Mutational analysis of a nanobody against a Thermus sensory transduction regulator

The target was a putative sensory transduction regulator from Thermus. The site lay across several beta strands and their adjoining loops, with hydrophobic side chains next to polar and charged ones.

Target sequence: MTETWIQPLTREHVREILEGLDLKVLTDPDGDPMVILADERVKALAFAAFAVSPGQVLSYIAQVQGAPDWPEEEALRRVNAWNAERRWPRAFLRKGRIHLDYHWDLEEGIHPALLRSLLFNALAGTVHFLLWLEGLEA

Starting nanobody (VHH), 118 residues: QVQLVESGGGLVQAGGSLRLSCAASGSTSGIFLMGWYRQAPGKQRDFLAVISDSGDTFYADSVKGRFTISRDNAKNTAYLQMNSLKVEDTAVYYCAAFEIKPYPDEYWGQGTQVTVSS

In silico complex, binder last:
């Protein structure tokens, strides 16, 4: 059985995958799916959303909540250390809040298996970041 | 701009209850999540709960079962019902509101003091 190539990507494709991962999927005002990522071992959590732009860019954007209140210099050092050692997601400080993101240009479509992998990698990478931030994972 | 005003804080004995309110005003059409945080003296600000504009909720483990977040979209107001209060719940409680896209802005209230006496 061959799965059908996805072109164009829709929010529903993303939502269906997220729901298949036993995540509570919220819908933002624009219709984009989002999830809250947490792990009981750490206080930090992430508000994470997937958006599909008109140009078929799939964007993953997460905002980290509950991280330690580091001075700006310390927060920048930590996000830089993550980025220097990891392929995804990208970490950065914006307006005093740590964010993660990861973006894919899908103008030419995507195989469903790859889409599932991209979504999983973004989510798993975010949970890894939360654990790493509090010293529970290398 | 979005302005958030908390109310309902005060003194309460351990085991008691309080209900906090957070009224949002200004350019509120972009607000998706409303939530509550707290900060005890000398501690970092802790996440407690959020609620979406459709009523979906998420709670920190430390307050599950004791605190309930709710929201009245017609009034642009979020509420935090706090039951079975403990001395450890003493803190300044802050309301927050979040726009999500493309990179979220966040708005904060000035805070309301909650003091739980033994």
């Amino acid at each position: 059985m061959t799965e059908t190539w996805i072109q164009p990507l829709t929010r529903e494709h993303v939502r269906e995958i997220l729901e298949g991962l036993d995540l509570k999927v919220l819908t933002d005002p624009d219709g984009d799916p989002m999830v809250i990522l947490a792990d009981e071992r750490v206080k930090a959590l992430a508000f994470a959303a997937f958006a599909v732009s008109p140009g078929q860019v799939l964007s993953y954007i997460a905002q980290v909540q509950g991280a330690p209140d580091w001075p700006e210099e310390e927060a920048l050092r930590r996000v830089n250390a993550w980025n220097a050692e990891r392929r995804w997601p990208r970490a950065f400080l914006r307006k005093g809040r740590i964010h993660l993101d990861y973006h894919w240009d899908l103008e030419e479509g995507i195989h469903p298996a790859l889409l599932r992998s991209l979504l999983f990698n973004a989510l798993a990478g975010t949970v890894h970041f939360l654990l790493w931030l509090e010293g529970l994972e290398a | 701009q979005v302005q958030l005003v908390e109310s309902g804080g005060g003194l309460v004995q351990a085991g008691g209850s309080l209900r906090l309110s957070c009224a949002a005003s200004g350019s509120t059409s972009g607000i998706f999540l409303m939530g509550w945080y707290r900060q005890a003296p000398g501690k970092q600000r802790d996440f407690l709960a959020v609620i979406s504009d459709s009523g979906d909720t998420f709670y920190a483990d430390s307050v599950k079962g004791r605190f309930t977040i709710s929201r009245d979209n017609a009034k642009n107001t979020a509420y935090l019902q706090m039951n079975s209060l403990k001395v450890e719940d003493t803190a300044v409680y802050y309301c927050a509101a979040f726009e999500i896209k493309p990179y979220p802005d966040e708005y904060w209230g000035q805070g309301t003091q909650v003091t739980v006496s033994s």

All structures and outcomes here were computed from models of the complex, not measured. Numbering runs sequentially along each chain and follows no antibody scheme.

In the starting model, binder Phe32 and Leu33 (CDR1), Val50 and Phe58 (CDR2), and Phe98 (CDR3) covered a hydrophobic patch formed by target Met34, Ile36 and Phe47. CDR3 residues 103 to 106 faced the region around target Arg94, Lys95 and Arg97, and the framework also reached the target. Each variant was made from, and compared with, the best design so far, called the parent.

1. L33M, in CDR1, was predicted to destabilize the complex. The leucine had rested against target Met34 and Phe47, whereas methionine kept only Phe47. A flexible, unbranched chain probably filled this spot less well, and a new contact between binder Lys101 and target Asp30 did not compensate.

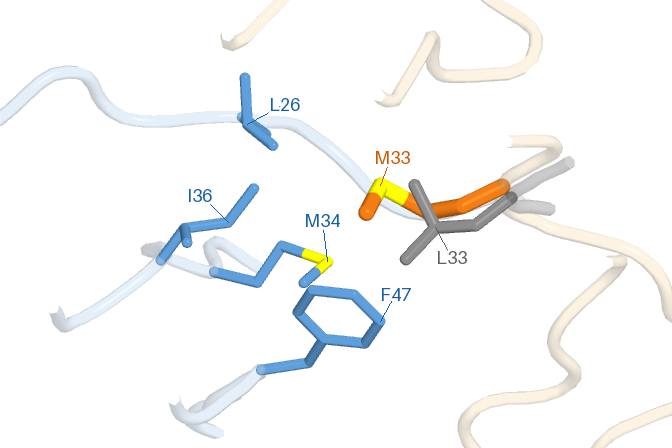
L33M is shown with the old side chain in gray, the new one in orange, and target Leu26, Met34, Ile36 and Phe47 in blue. Throughout, dashed lines are the polar contacts of just the one model drawn; the discussion ignores those that don't recur across predictions.

2. With S52V+P104D, in CDR2 and CDR3, predicted binding was weaker. Ser52 had no steady partner, and valine only grazed target Leu26. Aspartate lost the backbone hydrogen bond from Pro104 to target Arg94 and scarcely engaged Arg94 or Lys95, despite their opposite charge. Binder Tyr103 also lost its hydrogen bonds to target Asp101 and His103, although neither mutation could be blamed alone.

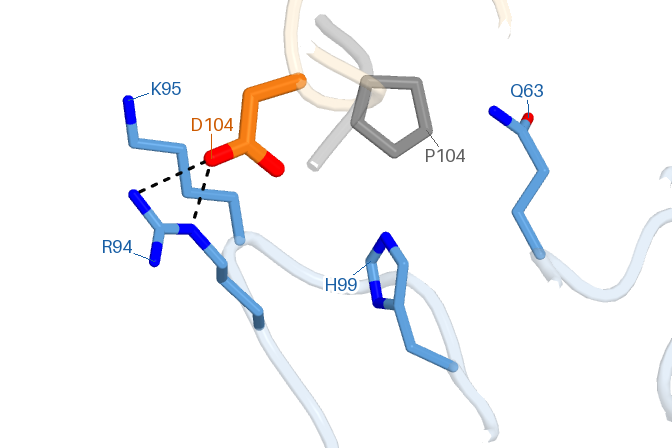
P104D is shown with target Gln63, Arg94, Lys95 and His99.

3. F32W, in CDR1, left the modelled interaction about the same and was not kept. Like phenylalanine, tryptophan lay against target Asp28, Pro29 and Met34, but it missed Thr27. The larger ring found no new partner, suggesting that extra aromatic surface had little use here.

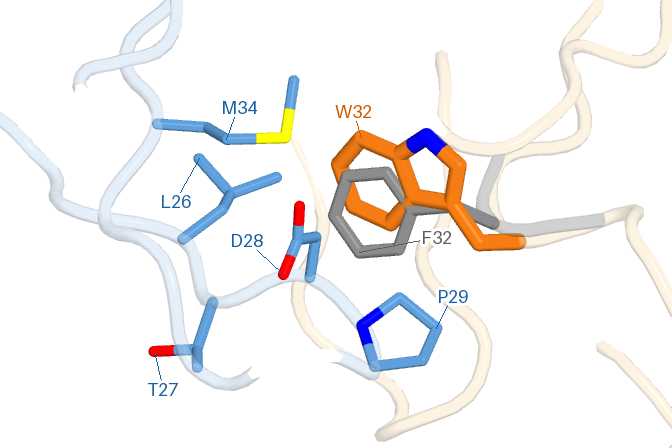
F32W is shown with target Leu26, Thr27, Asp28, Pro29 and Met34.

4. D105N, in CDR3, made little difference to predicted binding, so the parent stayed. Salt bridges to target Arg94 and Lys95 gave way to a hydrogen bond with Lys95, while binder Glu106 gained one to target Gln65. A neutral polar group of similar size could apparently stand in for the charge.

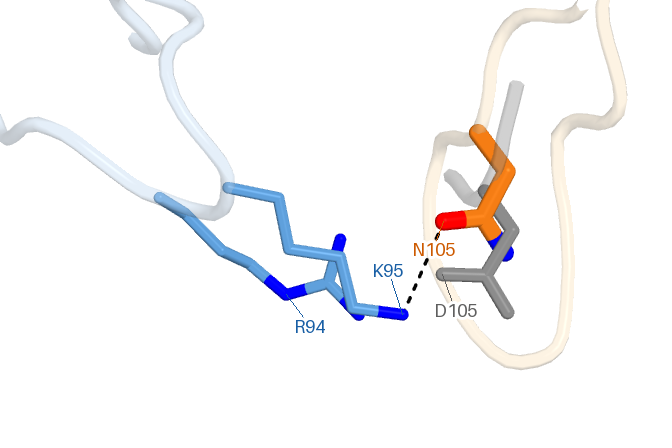
D105N is shown beside target Arg94 and Lys95.

5. P102R, in CDR3, was predicted to stabilize the complex, and this variant became the parent. Proline and arginine both merely brushed target Ile61, and binder Tyr103 lost its hydrogen bond to target His103. The contacts did not explain the gain.

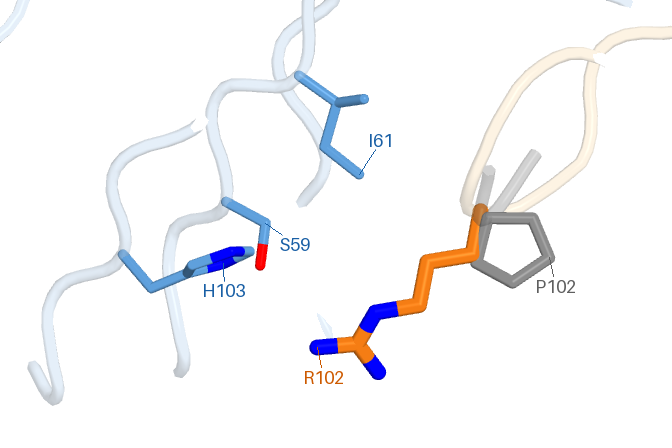
P102R is shown with target Ser59, Ile61 and His103.

6. L33F made the modelled interaction weaker. In this parent the leucine touched only target Phe47, while phenylalanine also reached Leu26, Met34 and Ile36. Broader contact was thus no guarantee of a better fit, perhaps because the rigid ring crowded the patch.

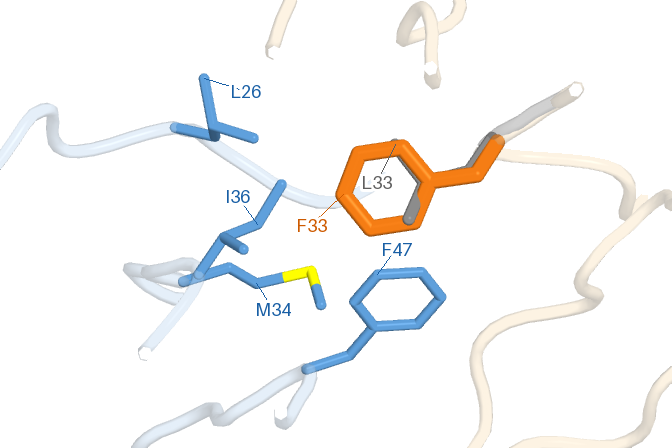
L33F is shown among target Leu26, Met34, Ile36 and Phe47.

7. E106N, in CDR3, was predicted to destabilize the complex severely. Asparagine preserved the glutamate's hydrogen bond to target Gln63 but lost its salt bridge to target Arg97. That pairing, which draws on both the length and the charge of glutamate, was probably an important anchor.

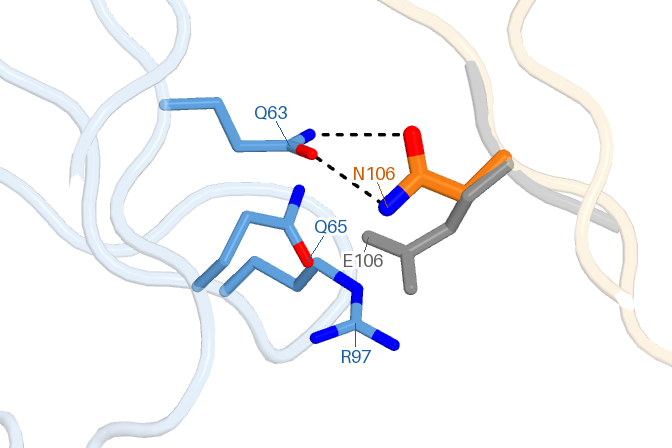
E106N is shown with target Gln63, Gln65 and Arg97.

8. P104L gave stronger predicted binding and was carried forward alongside P102R. Proline had touched target Gln63, and leucine extended that contact to target Met34 and Phe47, while the backbone hydrogen bond moved from target Arg94 to Gln63. Binder framework Phe47 also met target Phe47. The likely benefit was that CDR3 now buried more of the hydrophobic patch.

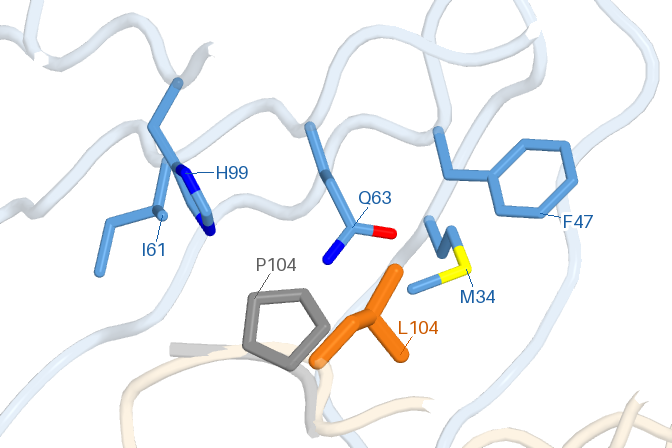
P104L is shown with target Met34, Phe47, Ile61, Gln63 and His99.

9. With L33F+D53Y, the modelled interaction got weaker. Phenylalanine added target Leu26 and Met34 to the existing Phe47 contact, but binder Leu104 lost Met34, hinting at competition for that surface. In CDR2, Asp53 had skimmed target Thr27 and Pro29, and tyrosine found no lasting partner. The result resembled L33F alone, leaving the effect of D53Y unclear.

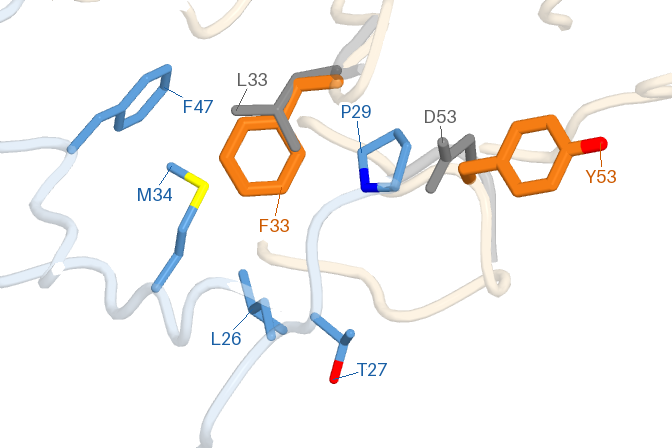
L33F+D53Y is shown with target Leu26, Thr27, Pro29, Met34 and Phe47.

10. Y103H, in CDR3, made predicted binding much weaker. Tyrosine had nestled among target Ile61, Phe92, Arg94 and His99, whereas histidine held only Arg94, with a hydrogen bond. The smaller, more polar ring seemed unable to span this pocket, and neighbouring binder Leu104 lost target Met34 as well.

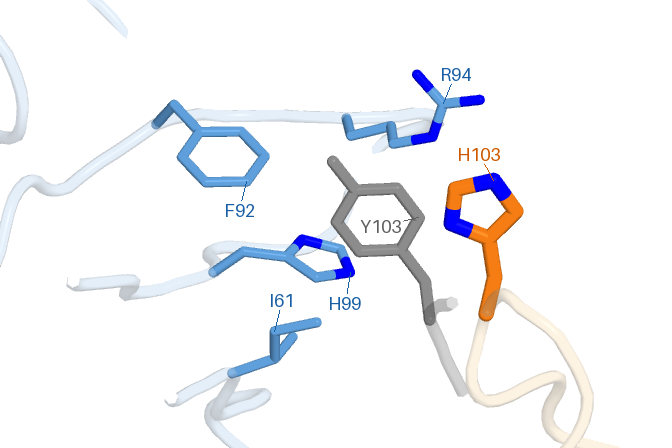
Y103H is shown among target Ile61, Phe92, Arg94 and His99.

11. L104P+D105S was predicted to destabilize the complex greatly. Restoring proline gave up the contacts with target Met34 and Phe47 and the backbone hydrogen bond to Gln63. Serine lost the salt bridges to target Arg94 and Lys95 and, unlike the earlier asparagine, formed nothing steady in their place. Both losses plausibly contributed.

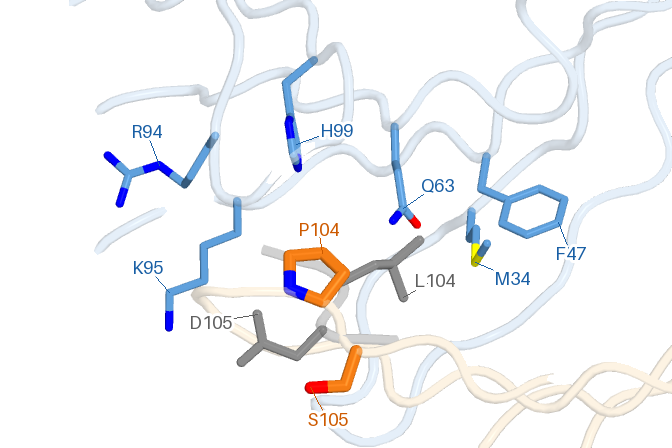
L104P+D105S is shown with target Met34, Phe47, Gln63, Arg94, Lys95 and His99.

12. With Y103I, the modelled interaction got much weaker. Isoleucine stayed against target Arg94 and His99 but did not reach Ile61 or Phe92, and binder Asp105 lost its salt bridge to Arg94. Hydrophobic character without the reach of tyrosine appeared insufficient.

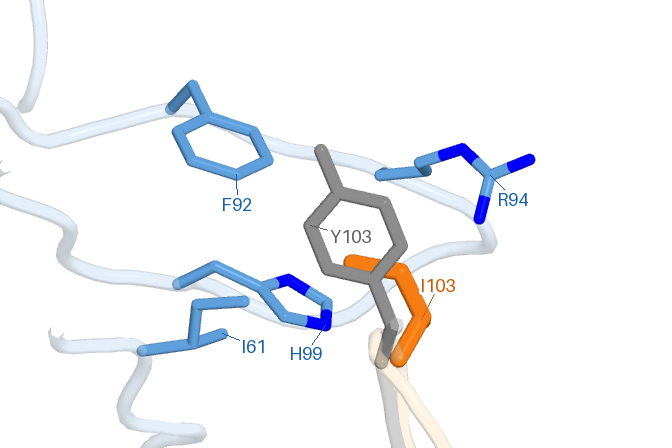
Y103I is shown with target Ile61, Phe92, Arg94 and His99.

13. L33W+D56Q gave far weaker predicted binding. Tryptophan traded target Phe47 for Leu26, Met34 and Ile36, and binder Leu104 again lost Met34. In CDR2, glutamine kept target Leu26, left Lys24 and hydrogen bonded to the Thr27 backbone. Excess bulk at binder position 33 would fit the earlier results, but neither mutation was tested alone.

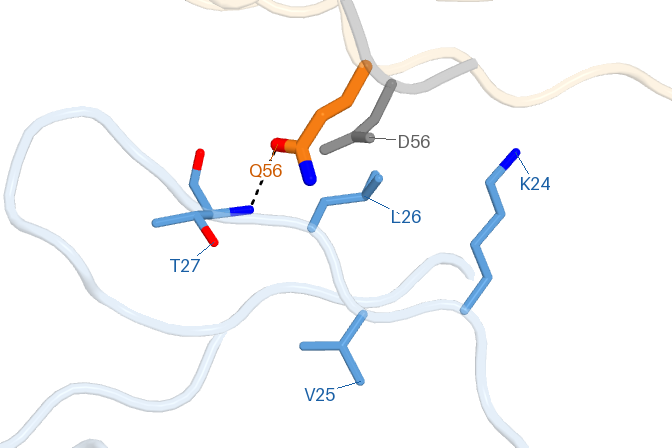
D56Q is shown beside target Lys24, Val25, Leu26 and Thr27.

14. D56N+D105S was predicted to destabilize the complex substantially. Asparagine retained target Leu26 but not Lys24. Serine again left target Arg94 and Lys95 without their salt bridges, and binder Leu104 lost its backbone hydrogen bond to target Gln63. This cast further suspicion on D105S, though it was never isolated.

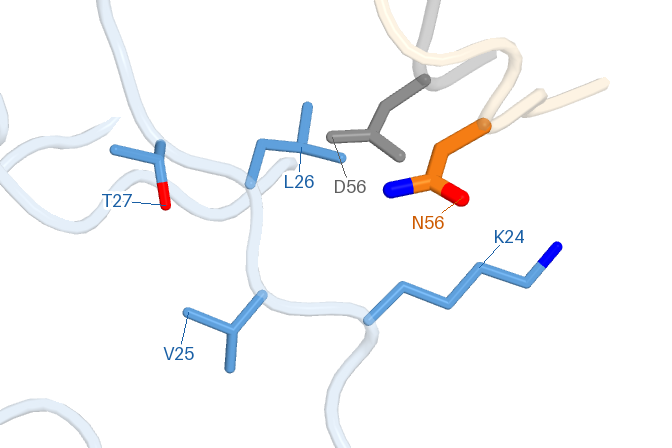
D56N is shown beside target Lys24, Val25, Leu26 and Thr27.

15. F32I+D56S made the modelled interaction stronger, and both mutations entered the parent. Phenylalanine had covered target Leu26 through Pro29 and Met34, of which isoleucine kept Thr27 and Met34. Serine kept target Leu26 and released Lys24. Elsewhere, binder Leu33 regained target Met34, and framework Gln44 reached target Asp69 and hydrogen bonded to the Ala67 backbone. Smaller side chains may have let the nanobody settle better, but the credit could not be divided.

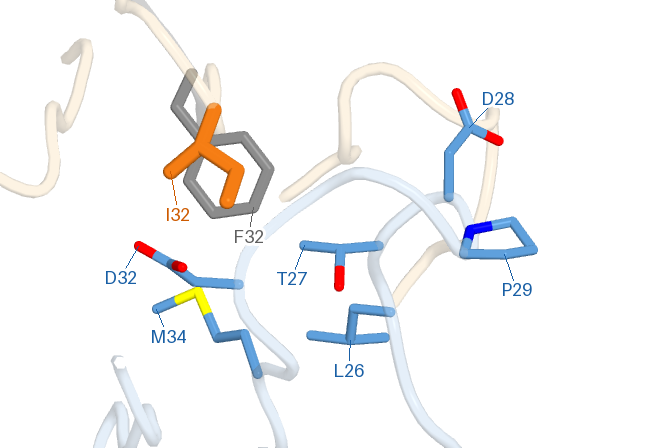
F32I is shown with target Leu26, Thr27, Asp28, Pro29, Asp32 and Met34.

16. Y103F left predicted binding much weaker. In this parent, tyrosine hydrogen bonded to target Asp101. Without the hydroxyl, the ring kept target Phe92 and Arg94 but lost Ile61, His99 and Asp101, and binder Asp105 lost its salt bridge to target Lys95. The hydroxyl probably helped seat the whole ring, even though its hydrogen bond was not present in every parent.

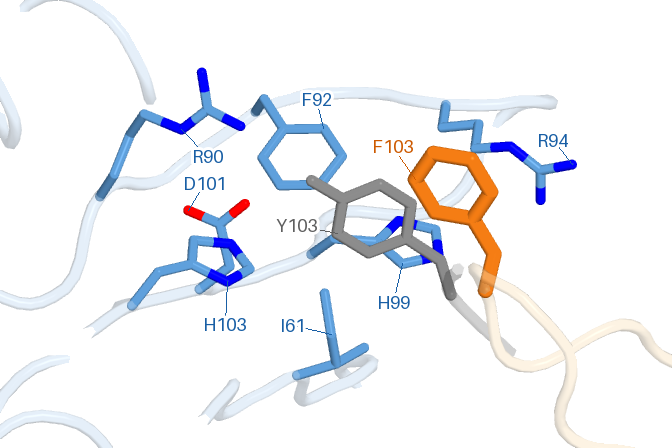
Y103F is shown with target Ile61, Arg90, Phe92, Arg94, His99, Asp101 and His103.

The best design was F32I+D56S+P102R+P104L. Its predicted binding was much stronger than that of the starting nanobody, and its interface was modelled with confidence.

Final sequence: QVQLVESGGGLVQAGGSLRLSCAASGSTSGIILMGWYRQAPGKQRDFLAVISDSGSTFYADSVKGRFTISRDNAKNTAYLQMNSLKVEDTAVYYCAAFEIKRYLDEYWGQGTQVTVSS

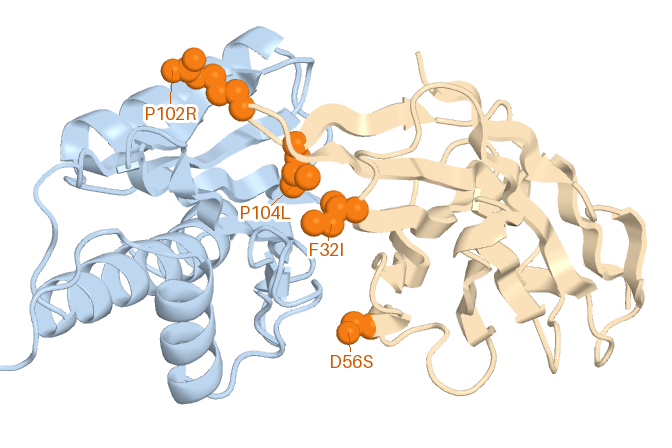
The final complex is shown with the target in pale blue, the binder in pale orange, and the side chains changed from the start as orange spheres.

Overall, the predictions favored a CDR3 that served both the polar and the hydrophobic parts of the site. That meant tyrosine at binder position 103, among target Ile61, Phe92, Arg94, His99 and Asp101, and glutamate at 106, opposite target Arg97. Binder position 105 suited aspartate or asparagine, either able to engage target Lys95, while leucine at 104 reached target Met34 and Phe47. Arginine at binder position 102 helped for reasons the contacts did not reveal. Framework Tyr37, Gln44, Asp46 and Phe47 also met the target but were never varied.

In CDR1 and CDR2, the predictions favored modest size, with leucine at 33 and the pairing of isoleucine at 32 with serine at 56. They argued against methionine or aromatic rings at binder position 33, replacing Tyr103 even with phenylalanine, giving up the Glu106 salt bridge and, less certainly, shortening Asp105 to serine.